# Side-chain swaps in a minibinder for [ribosomal protein bS18]-alanine N-acetyltransferase

The target is [ribosomal protein bS18]-alanine N-acetyltransferase from Burkholderiales.

Target sequence: MSLSSVQAELLLQPMQTADVEAVLGIEQRVYEFPWTRGNFIDSLAAGYAAQVLRAEDGQLLGYFLAMEGVGELHLLNITVAPEFQGQGHARRMLDALQAQARRLACEQIWLEVRQSNARARAIYLRYGFTEVGQRRAYYPAAQGQREDAVLMSLRLDAAAHGEGAA

Starting binder sequence: MRTEAEKREFYAKQEEGLTRILANPESTGPFRIHPQTLITQIYAVVGKPEKQREAAEQLVEALREDGLDEEADEIEELLAAN

This is the structural model for those sequences.
């Protein structure tokens, strides 16, 4: 028997300033080079598409931030708390991002990911992103070194996904 | 989908937010490059060539600080052609 009788429904909600402390707590545990508090605050003030994923009891499971460009969305940060990884939360947040991009009539979603981050790259590939380029030395790395980014894109062509199976 | 008037109003609001990010000294690396790229594109779309040139020069500066010299060279060539 699952715990479905006590199952917490997942809530995806706009990120607000009050969320930033909890978000920073996860960010600093997950990344060697985390975003700062100011980065999150400024992103909210700039009107970026920023959301938190919470269980009904308020437990923060993950979050994402995206910048709307000209005909596209750029996914800047998507993070699942380590203790809740492997449970489909990244996909749930990517689904929400895609739905927003489609409501805005965007042609694609862009992201960069560390070349060494095999787990994230595999998640994006399975979701439907393709690798379309590289930015050399884009990320800081240990001991003052730099790491390349892989540039990935999800095309949102009108006929591509979602409607043919209905 | 936005009408042309709605797009212009949306871009004006974006300009305000992006300018705020770009004024913050903590905006470095990708956190500076992405908004600087977008604000340059916005100025092109809304037809503000003096601001577009200034934003592109700042984009070159940001790209060089991060070691993205090939991209910076491409933008400098476009600026020199005008």
């Amino acid at each position: 028997m699952s715990l479905s009788s006590v199952q917490a429904e997942l809530l995806l909600q706009p990120m607000q300033t009050a969320d930033v402390e909890a978000v920073l707590g996860i960010e600093q545990r997950v990344y060697e080079f985390p975003w700062t508090r100011g980065n999150f605050i400024d992103s909210l003030a700039a009107g970026y598409a920023a959301q938190v994923l919470r269980a009904e009891d308020g437990q923060l499971l993950g979050y994402f931030l995206a910048m709307e460009g000209v005909g596209e969305l750029h996914l800047l940060n998507i993070t699942v708390a380590p203790e809740f990884q492997g449970q489909g939360h990244a996909r749930r947040m990517l689904d929400a991002l895609q739905a927003q991009a489609r409501r805005l009539a965007c042609e694609q979603i862009w992201l960069e990911v560390r070349q060494s981050n095999a787990r994230a790259r595999a998640i994006y590939l399975r979701y439907g992103f393709t690798e379309v380029g590289q930015r050399r030395a884009y990320y800081p790395a240990a001991q003052g070194q730099r790491e390349d980014a892989v540039l990935m894109s999800l095309r949102l062509d009108a006929a591509a996904h979602g409607e043919g199976a209905a | 989908m936005r009408t042309e008037a709605e797009k212009r109003e949306f871009y004006a609001k974006q300009e305000e937010g992006l300018t705020r990010i770009l004024a913050n000294p903590e905006s470095t690396g990708p956190f500076r490059i992405h908004p600087q790229t977008l604000i340059t594109q916005i100025y092109a779309v809304v037809g503000k060539p003096e601001k577009q040139r200034e934003a592109a020069e700042q984009l070159v500066e940001a790209l060089r600080e991060d070691g993205l010299d090939e991209e910076a060279d491409e933008i400098e060539e476009l600026l020199a052609a005008n």

All structures here are computed, so every effect on binding is a prediction rather than a measurement.

## H34R

Swapping the binder's His34 for arginine is predicted to leave binding about the same. In the second helix, histidine packs against target Met67, His74 and Leu76 and hydrogen-bonds to Glu112 and Tyr138. Arginine keeps the His74 and Leu76 packing and forms a salt bridge with Glu112, which may offset the contacts it gives up. The starting sequence remains the working design.

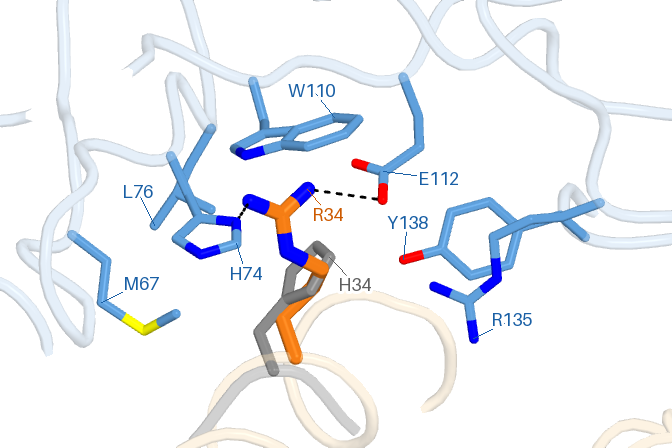
H34R near target His74, Leu76 and Glu112, with the old side chain gray, the new one orange and target residues blue. In every panel, a dashed line is a polar contact in that particular model; only those that persist from model to model count as bonds in the text.

## S27H

The S27H variant is expected to be a stronger binder. Ser27, in a binder loop, has no steady contact with the target, whereas histidine packs against and hydrogen-bonds to target Asn39 and Asp42. Its longer, polar side chain seems to span a gap that serine cannot. His27 joins the working design.

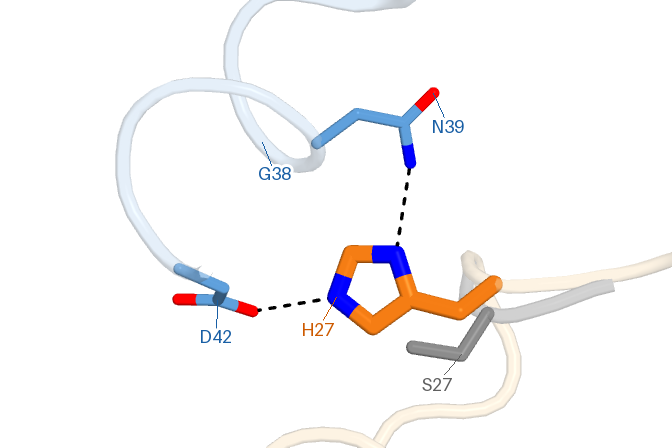
S27H beside target Gly38, Asn39 and Asp42.

## L68E

L68E is predicted to weaken binding. The binder's loop residue Leu68 packs against target Tyr138, and glutamate trades that contact for a salt bridge with Arg135. An exposed ion pair competes with water, so it may not repay the cost of bringing a charge to this spot. Leucine stays.

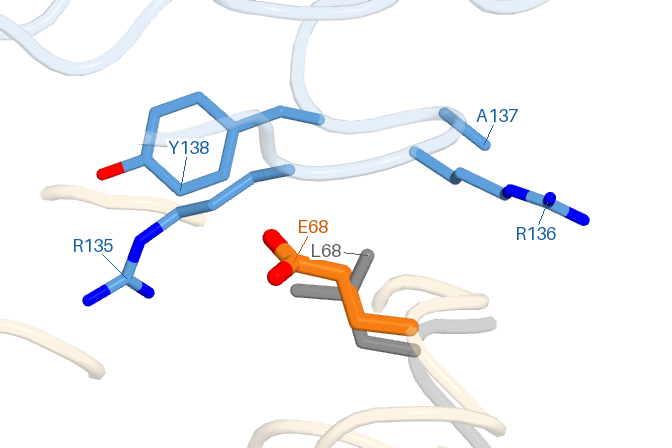
L68E with target Arg135, Arg136, Ala137 and Tyr138.

## Q41I

This swap is expected to hurt badly. The binder's Gln41, in the second helix, only grazes target Val70, yet with isoleucine the complex cannot be modeled with confidence. So faint a contact does not explain the loss. The working design keeps glutamine.

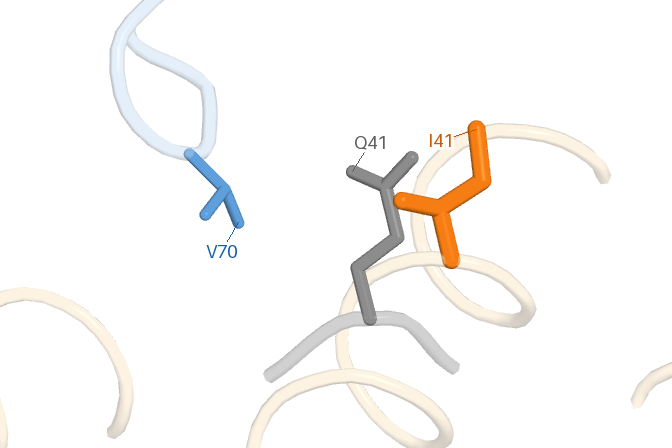
Q41I near target Val70.

## P30F and F31G

Together, P30F and F31G are predicted to weaken binding greatly. In the binder's second helix, Pro30 packs against target Tyr138, and Phe31 against Trp35 and Asn39. The new Phe30 takes over those last partners and reaches Leu76, while Gly31 merely brushes Tyr138.

Packing also disappears between binder Ile21 and target Ala46, His34 and target Leu76, and Leu68 and target Tyr138. Moving the ring along the helix may disturb the wider fit, though the swaps cannot be judged separately. Neither is kept.

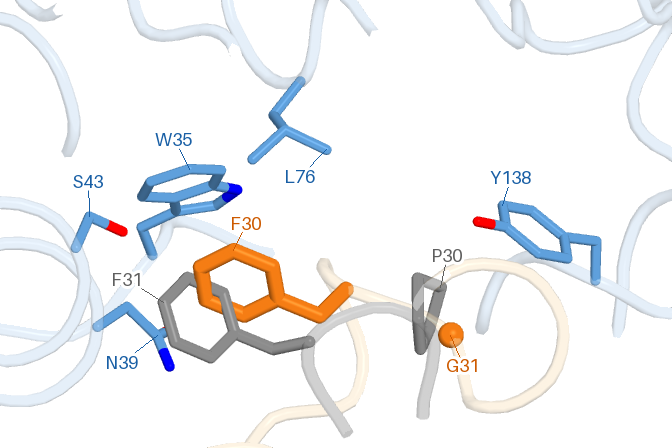
P30F and F31G among target Trp35, Asn39, Leu76 and Tyr138.

## F31Y and I33R

The variant carrying F31Y and I33R is expected to be a much weaker binder. Tyr31 retains the packing on target Trp35 and Asn39, and adds hydrogen bonds to Ser43 and the Asn39 backbone. Where Ile33 hardly reaches target Arg135, Arg33 packs against Tyr138 and bonds to its backbone.

However, Arg33 also sits close to the positive target Arg146, and binder Asp66 loses its salt bridge to that residue. Repulsion, a poorly accommodated tyrosine hydroxyl, or both could outweigh the new bonds. The pair is discarded.

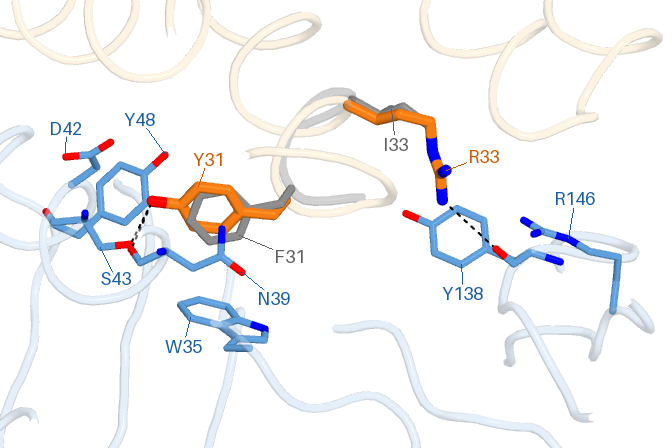
F31Y and I33R with target Trp35, Asn39, Ser43, Tyr138 and Arg146.

## F31W

On its own, F31W is expected to hurt severely. Tryptophan packs against target Trp35 and Asn39 just as phenylalanine does, but contacts shift elsewhere. Binder Leu68 gains packing on target Arg135, while binder Ile21, Asn24 and Glu70 lose their respective links to target Tyr48, Asp42 and Arg136. The larger ring may push the binder out of position, and Phe31 is retained.

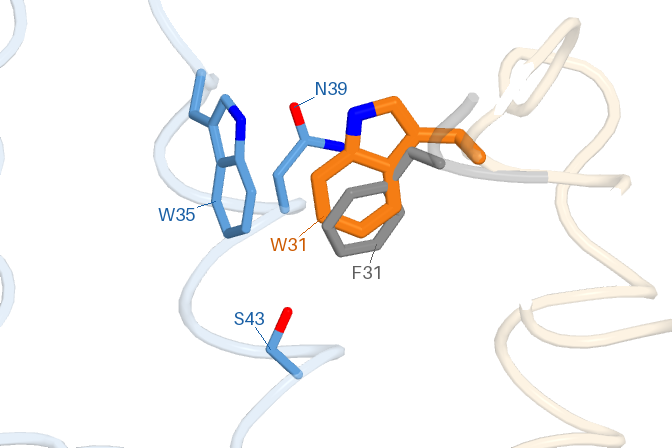
F31W beside target Trp35, Asn39 and Ser43.

## L38I

Replacing the binder's Leu38 with isoleucine is predicted to weaken binding. Both side chains pack against target Met67 and Gly69, although the variant loses the salt bridge from binder Glu70 to target Arg136. The local contacts offer no clear explanation, but isoleucine branches nearer the backbone and may sit less comfortably in the second helix. Leu38 stays.

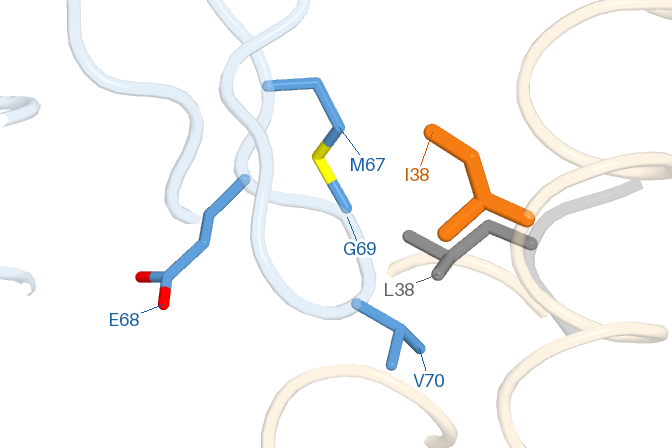
L38I against target Met67, Glu68, Gly69 and Val70.

## F31T and P35F

A far weaker binder is expected when F31T is combined with P35F. Before the swaps, binder Phe31 packs against target Trp35 and Asn39, and binder Pro35 lies just within reach of Tyr48 and Met67. Afterward, no reliable bound arrangement emerges. Removing one ring could leave a cavity and adding another could crowd the interface, but the cause is unresolved. Both swaps are dropped.

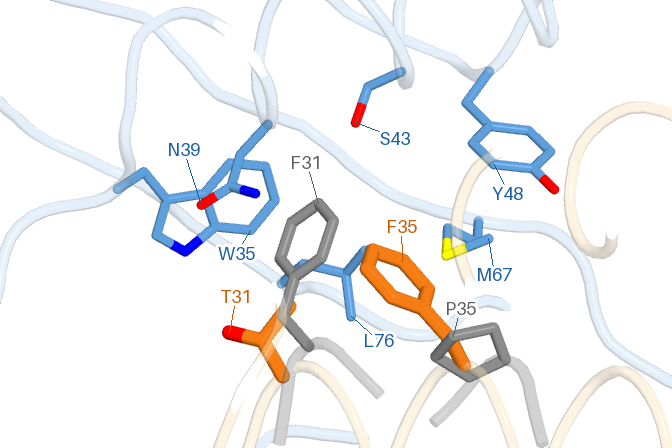
F31T and P35F near target Trp35, Asn39, Tyr48 and Met67.

## H34F

H34F is predicted to weaken binding sharply. Phenylalanine preserves the packing on target Met67 and Leu76, but cannot make histidine's hydrogen bonds to Glu112 and Tyr138. It instead presses a nonpolar ring against Glu112. Since arginine is tolerated here, that carboxylate appears to need a polar partner. The working design keeps His34.

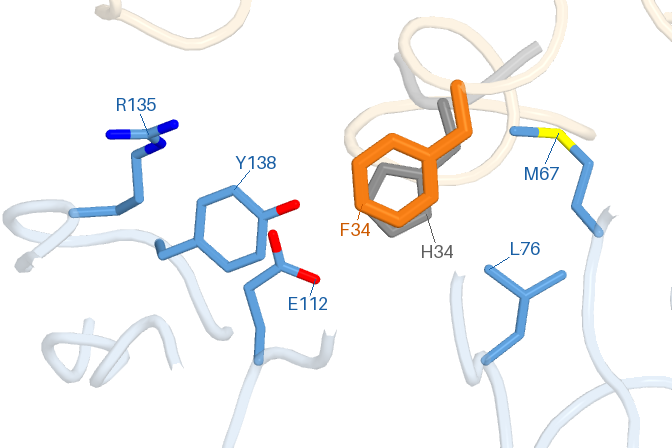
H34F among target Met67, Leu76, Glu112 and Tyr138.

## I21E

The I21E variant is expected to be a much weaker binder. Ile21, in the binder's first helix, packs against target Asp42, Ala46 and Tyr48. Glutamate offers only a hydrogen bond to Tyr48. The lost packing, and an acidic group introduced near Asp42, probably account for the penalty. Isoleucine remains.

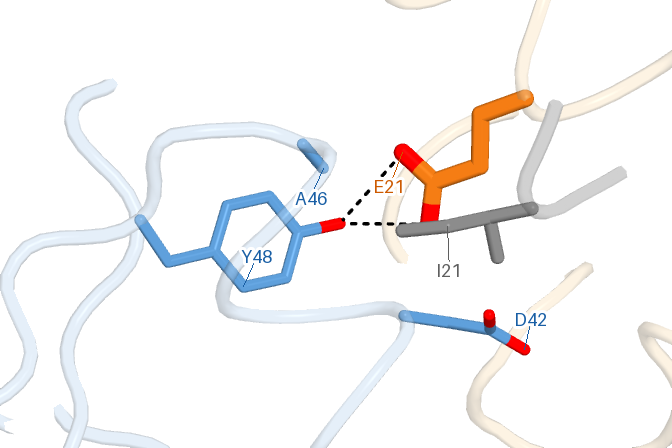
I21E facing target Asp42, Ala46 and Tyr48.

## H34R and D66N

Pairing H34R with D66N is expected to help. Arg34 again replaces histidine's hydrogen bonds with a salt bridge to target Glu112, and packs against His74 and Leu76. In the binder's third helix, Asn66 gives up aspartate's salt bridge to target Arg146 and barely reaches it. Binder Met1 also gains packing on target Ala105.

H34R alone makes little predicted difference, but that comparison lacks His27, and D66N is not tried alone. The gain therefore belongs to the pair, and both enter the working design.

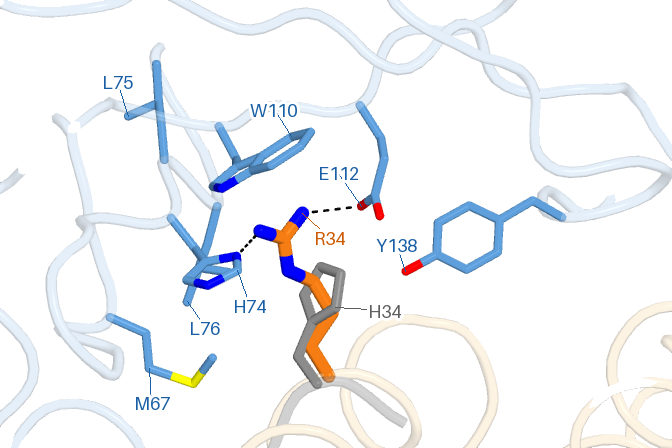
H34R with target Met67, His74, Leu76, Glu112 and Tyr138.

## P35I

P35I is expected to hurt considerably. Binder Pro35 only skims target Tyr48 and Met67, whereas isoleucine packs against Tyr48. Binder His27 and Pro30 also gain contacts, but Leu38 loses its packing on target Gly69. These changes do not readily explain so large a penalty; proline's compact shape or its backbone constraint may matter. Pro35 is kept.

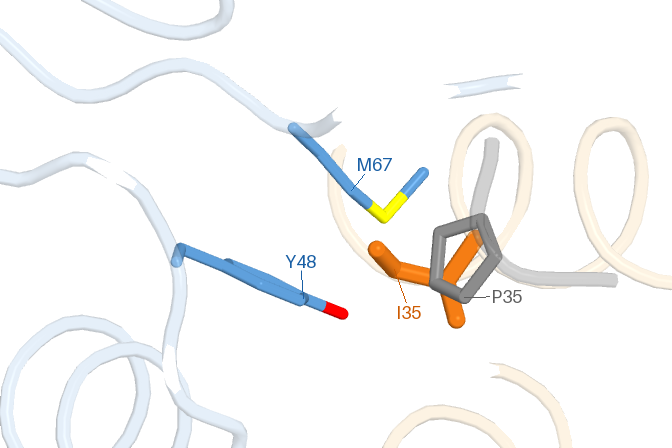
P35I near target Tyr48 and Met67.

## F10S and L68S

The combination of F10S and L68S is predicted to strengthen binding. In the binder's first helix, Ser10 hydrogen-bonds to target Glu68, where phenylalanine only packs against it. Binder Ser68 gives up leucine's packing on target Ala137 and Tyr138 and makes only glancing contact.

Elsewhere, binder Asn66 gains a hydrogen bond to the target Tyr138 backbone, His27 packs against target Asn39, and Pro35 against target Met67, while Met1 leaves target Ala105. The smaller side chains may let the binder settle more closely, though neither earns separate credit. Leu68 appears dispensable, suggesting that the L68E penalty involves glutamate itself. Both serines are carried forward.

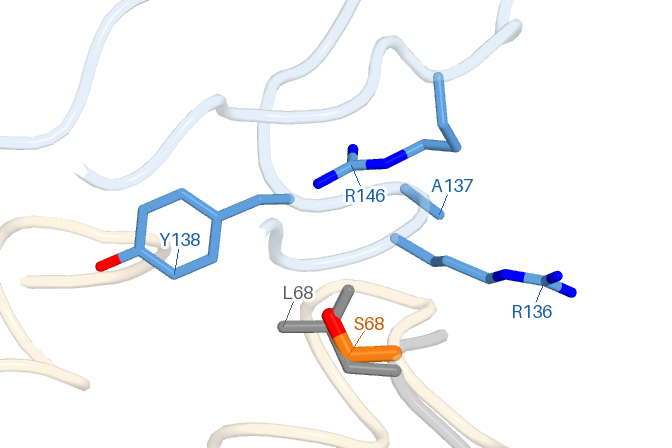
L68S beside target Arg136, Ala137, Tyr138 and Arg146.

## Q14H and N66Y

With Q14H and N66Y, the variant is expected to be a far weaker binder. His14, in the first helix, keeps glutamine's packing on target Glu68 and adds a hydrogen bond. Tyr66 preserves the backbone bonds involving target Tyr138 and Arg146 and packs against Tyr138 and Pro140, but loses asparagine's side-chain bond to Arg146.

Binder Arg34 gains a bond to the target Leu76 backbone, while Pro30 and Pro35 lose packing on target Tyr139 and Met67, respectively. Added bulk may unseat these prolines, but either swap could be responsible. The working design is unchanged.

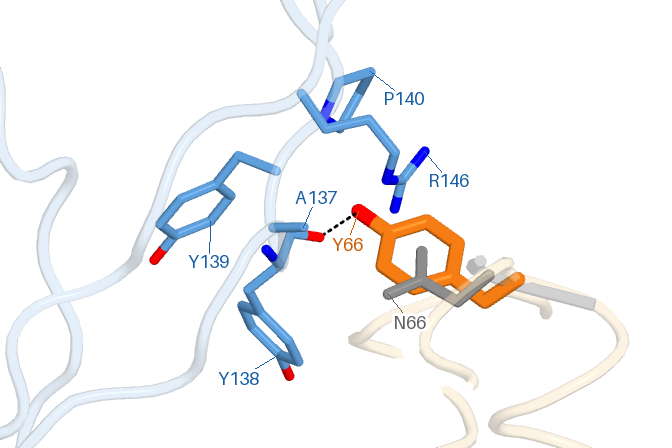
N66Y with target Tyr138, Tyr139, Pro140 and Arg146.

## I42V

I42V is predicted to have little effect on binding. At this position in the binder's second helix, both residues scarcely touch target Val70, so the missing methyl group probably matters little. Binder His27 loses its packing on target Gly38 without an evident cost. Ile42 stays.

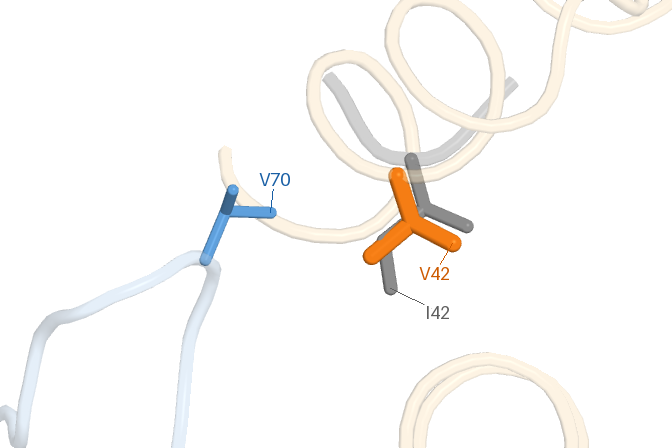
I42V near target Val70.

## What the target wants from a binder

The best design carries F10S, S27H, H34R, D66N and L68S. It has a confidently modeled interface and is expected to be a much stronger binder than the starting sequence.

Final binder sequence: MRTEAEKRESYAKQEEGLTRILANPEHTGPFRIRPQTLITQIYAVVGKPEKQREAAEQLVEALRENGSDEEADEIEELLAAN

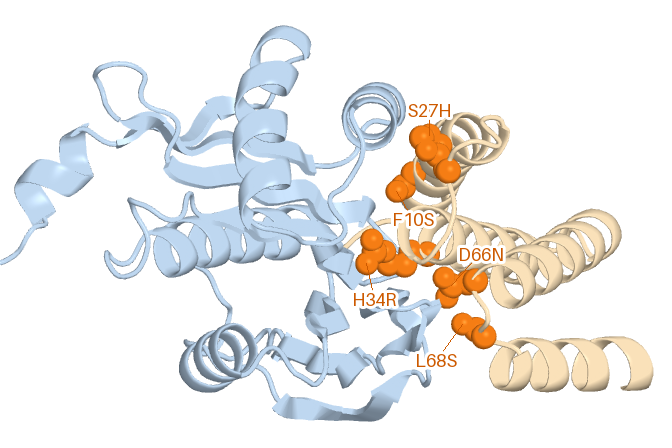
The final complex, with the target pale blue, the binder pale orange and side chains that differ from the start as orange spheres.

The predictions favor closely fitted nonpolar side chains at three binder positions: Ile21 against target Asp42, Ala46 and Tyr48, Phe31 against Trp35 and Asn39, and Leu38 against Met67 and Gly69. Even the conservative swaps F31W and L38I are expected to hurt.

Where the target presents carboxylates, the models favor polar partners. Binder His27 reaches target Asn39 and Asp42, and histidine or arginine at position 34 satisfies target Glu112. Ser10, facing target Glu68, and Asn66 and Ser68, near target Tyr138, are favored as members of paired swaps. Binder Arg2, Glu70 and Glu71 add modeled salt bridges to target Glu68, Arg136 and Arg135, respectively, though their importance is untested.

The predictions argue against glutamate at binder position 21 or 68, a nonpolar ring at 34, and isoleucine in place of Pro35 or Gln41, however light their contacts look. A positive charge near target Arg146 also warrants caution. Overall, they favor preserving the fit of the second helix and adding polar contacts around it, since extra bulk often gains one contact while costing others.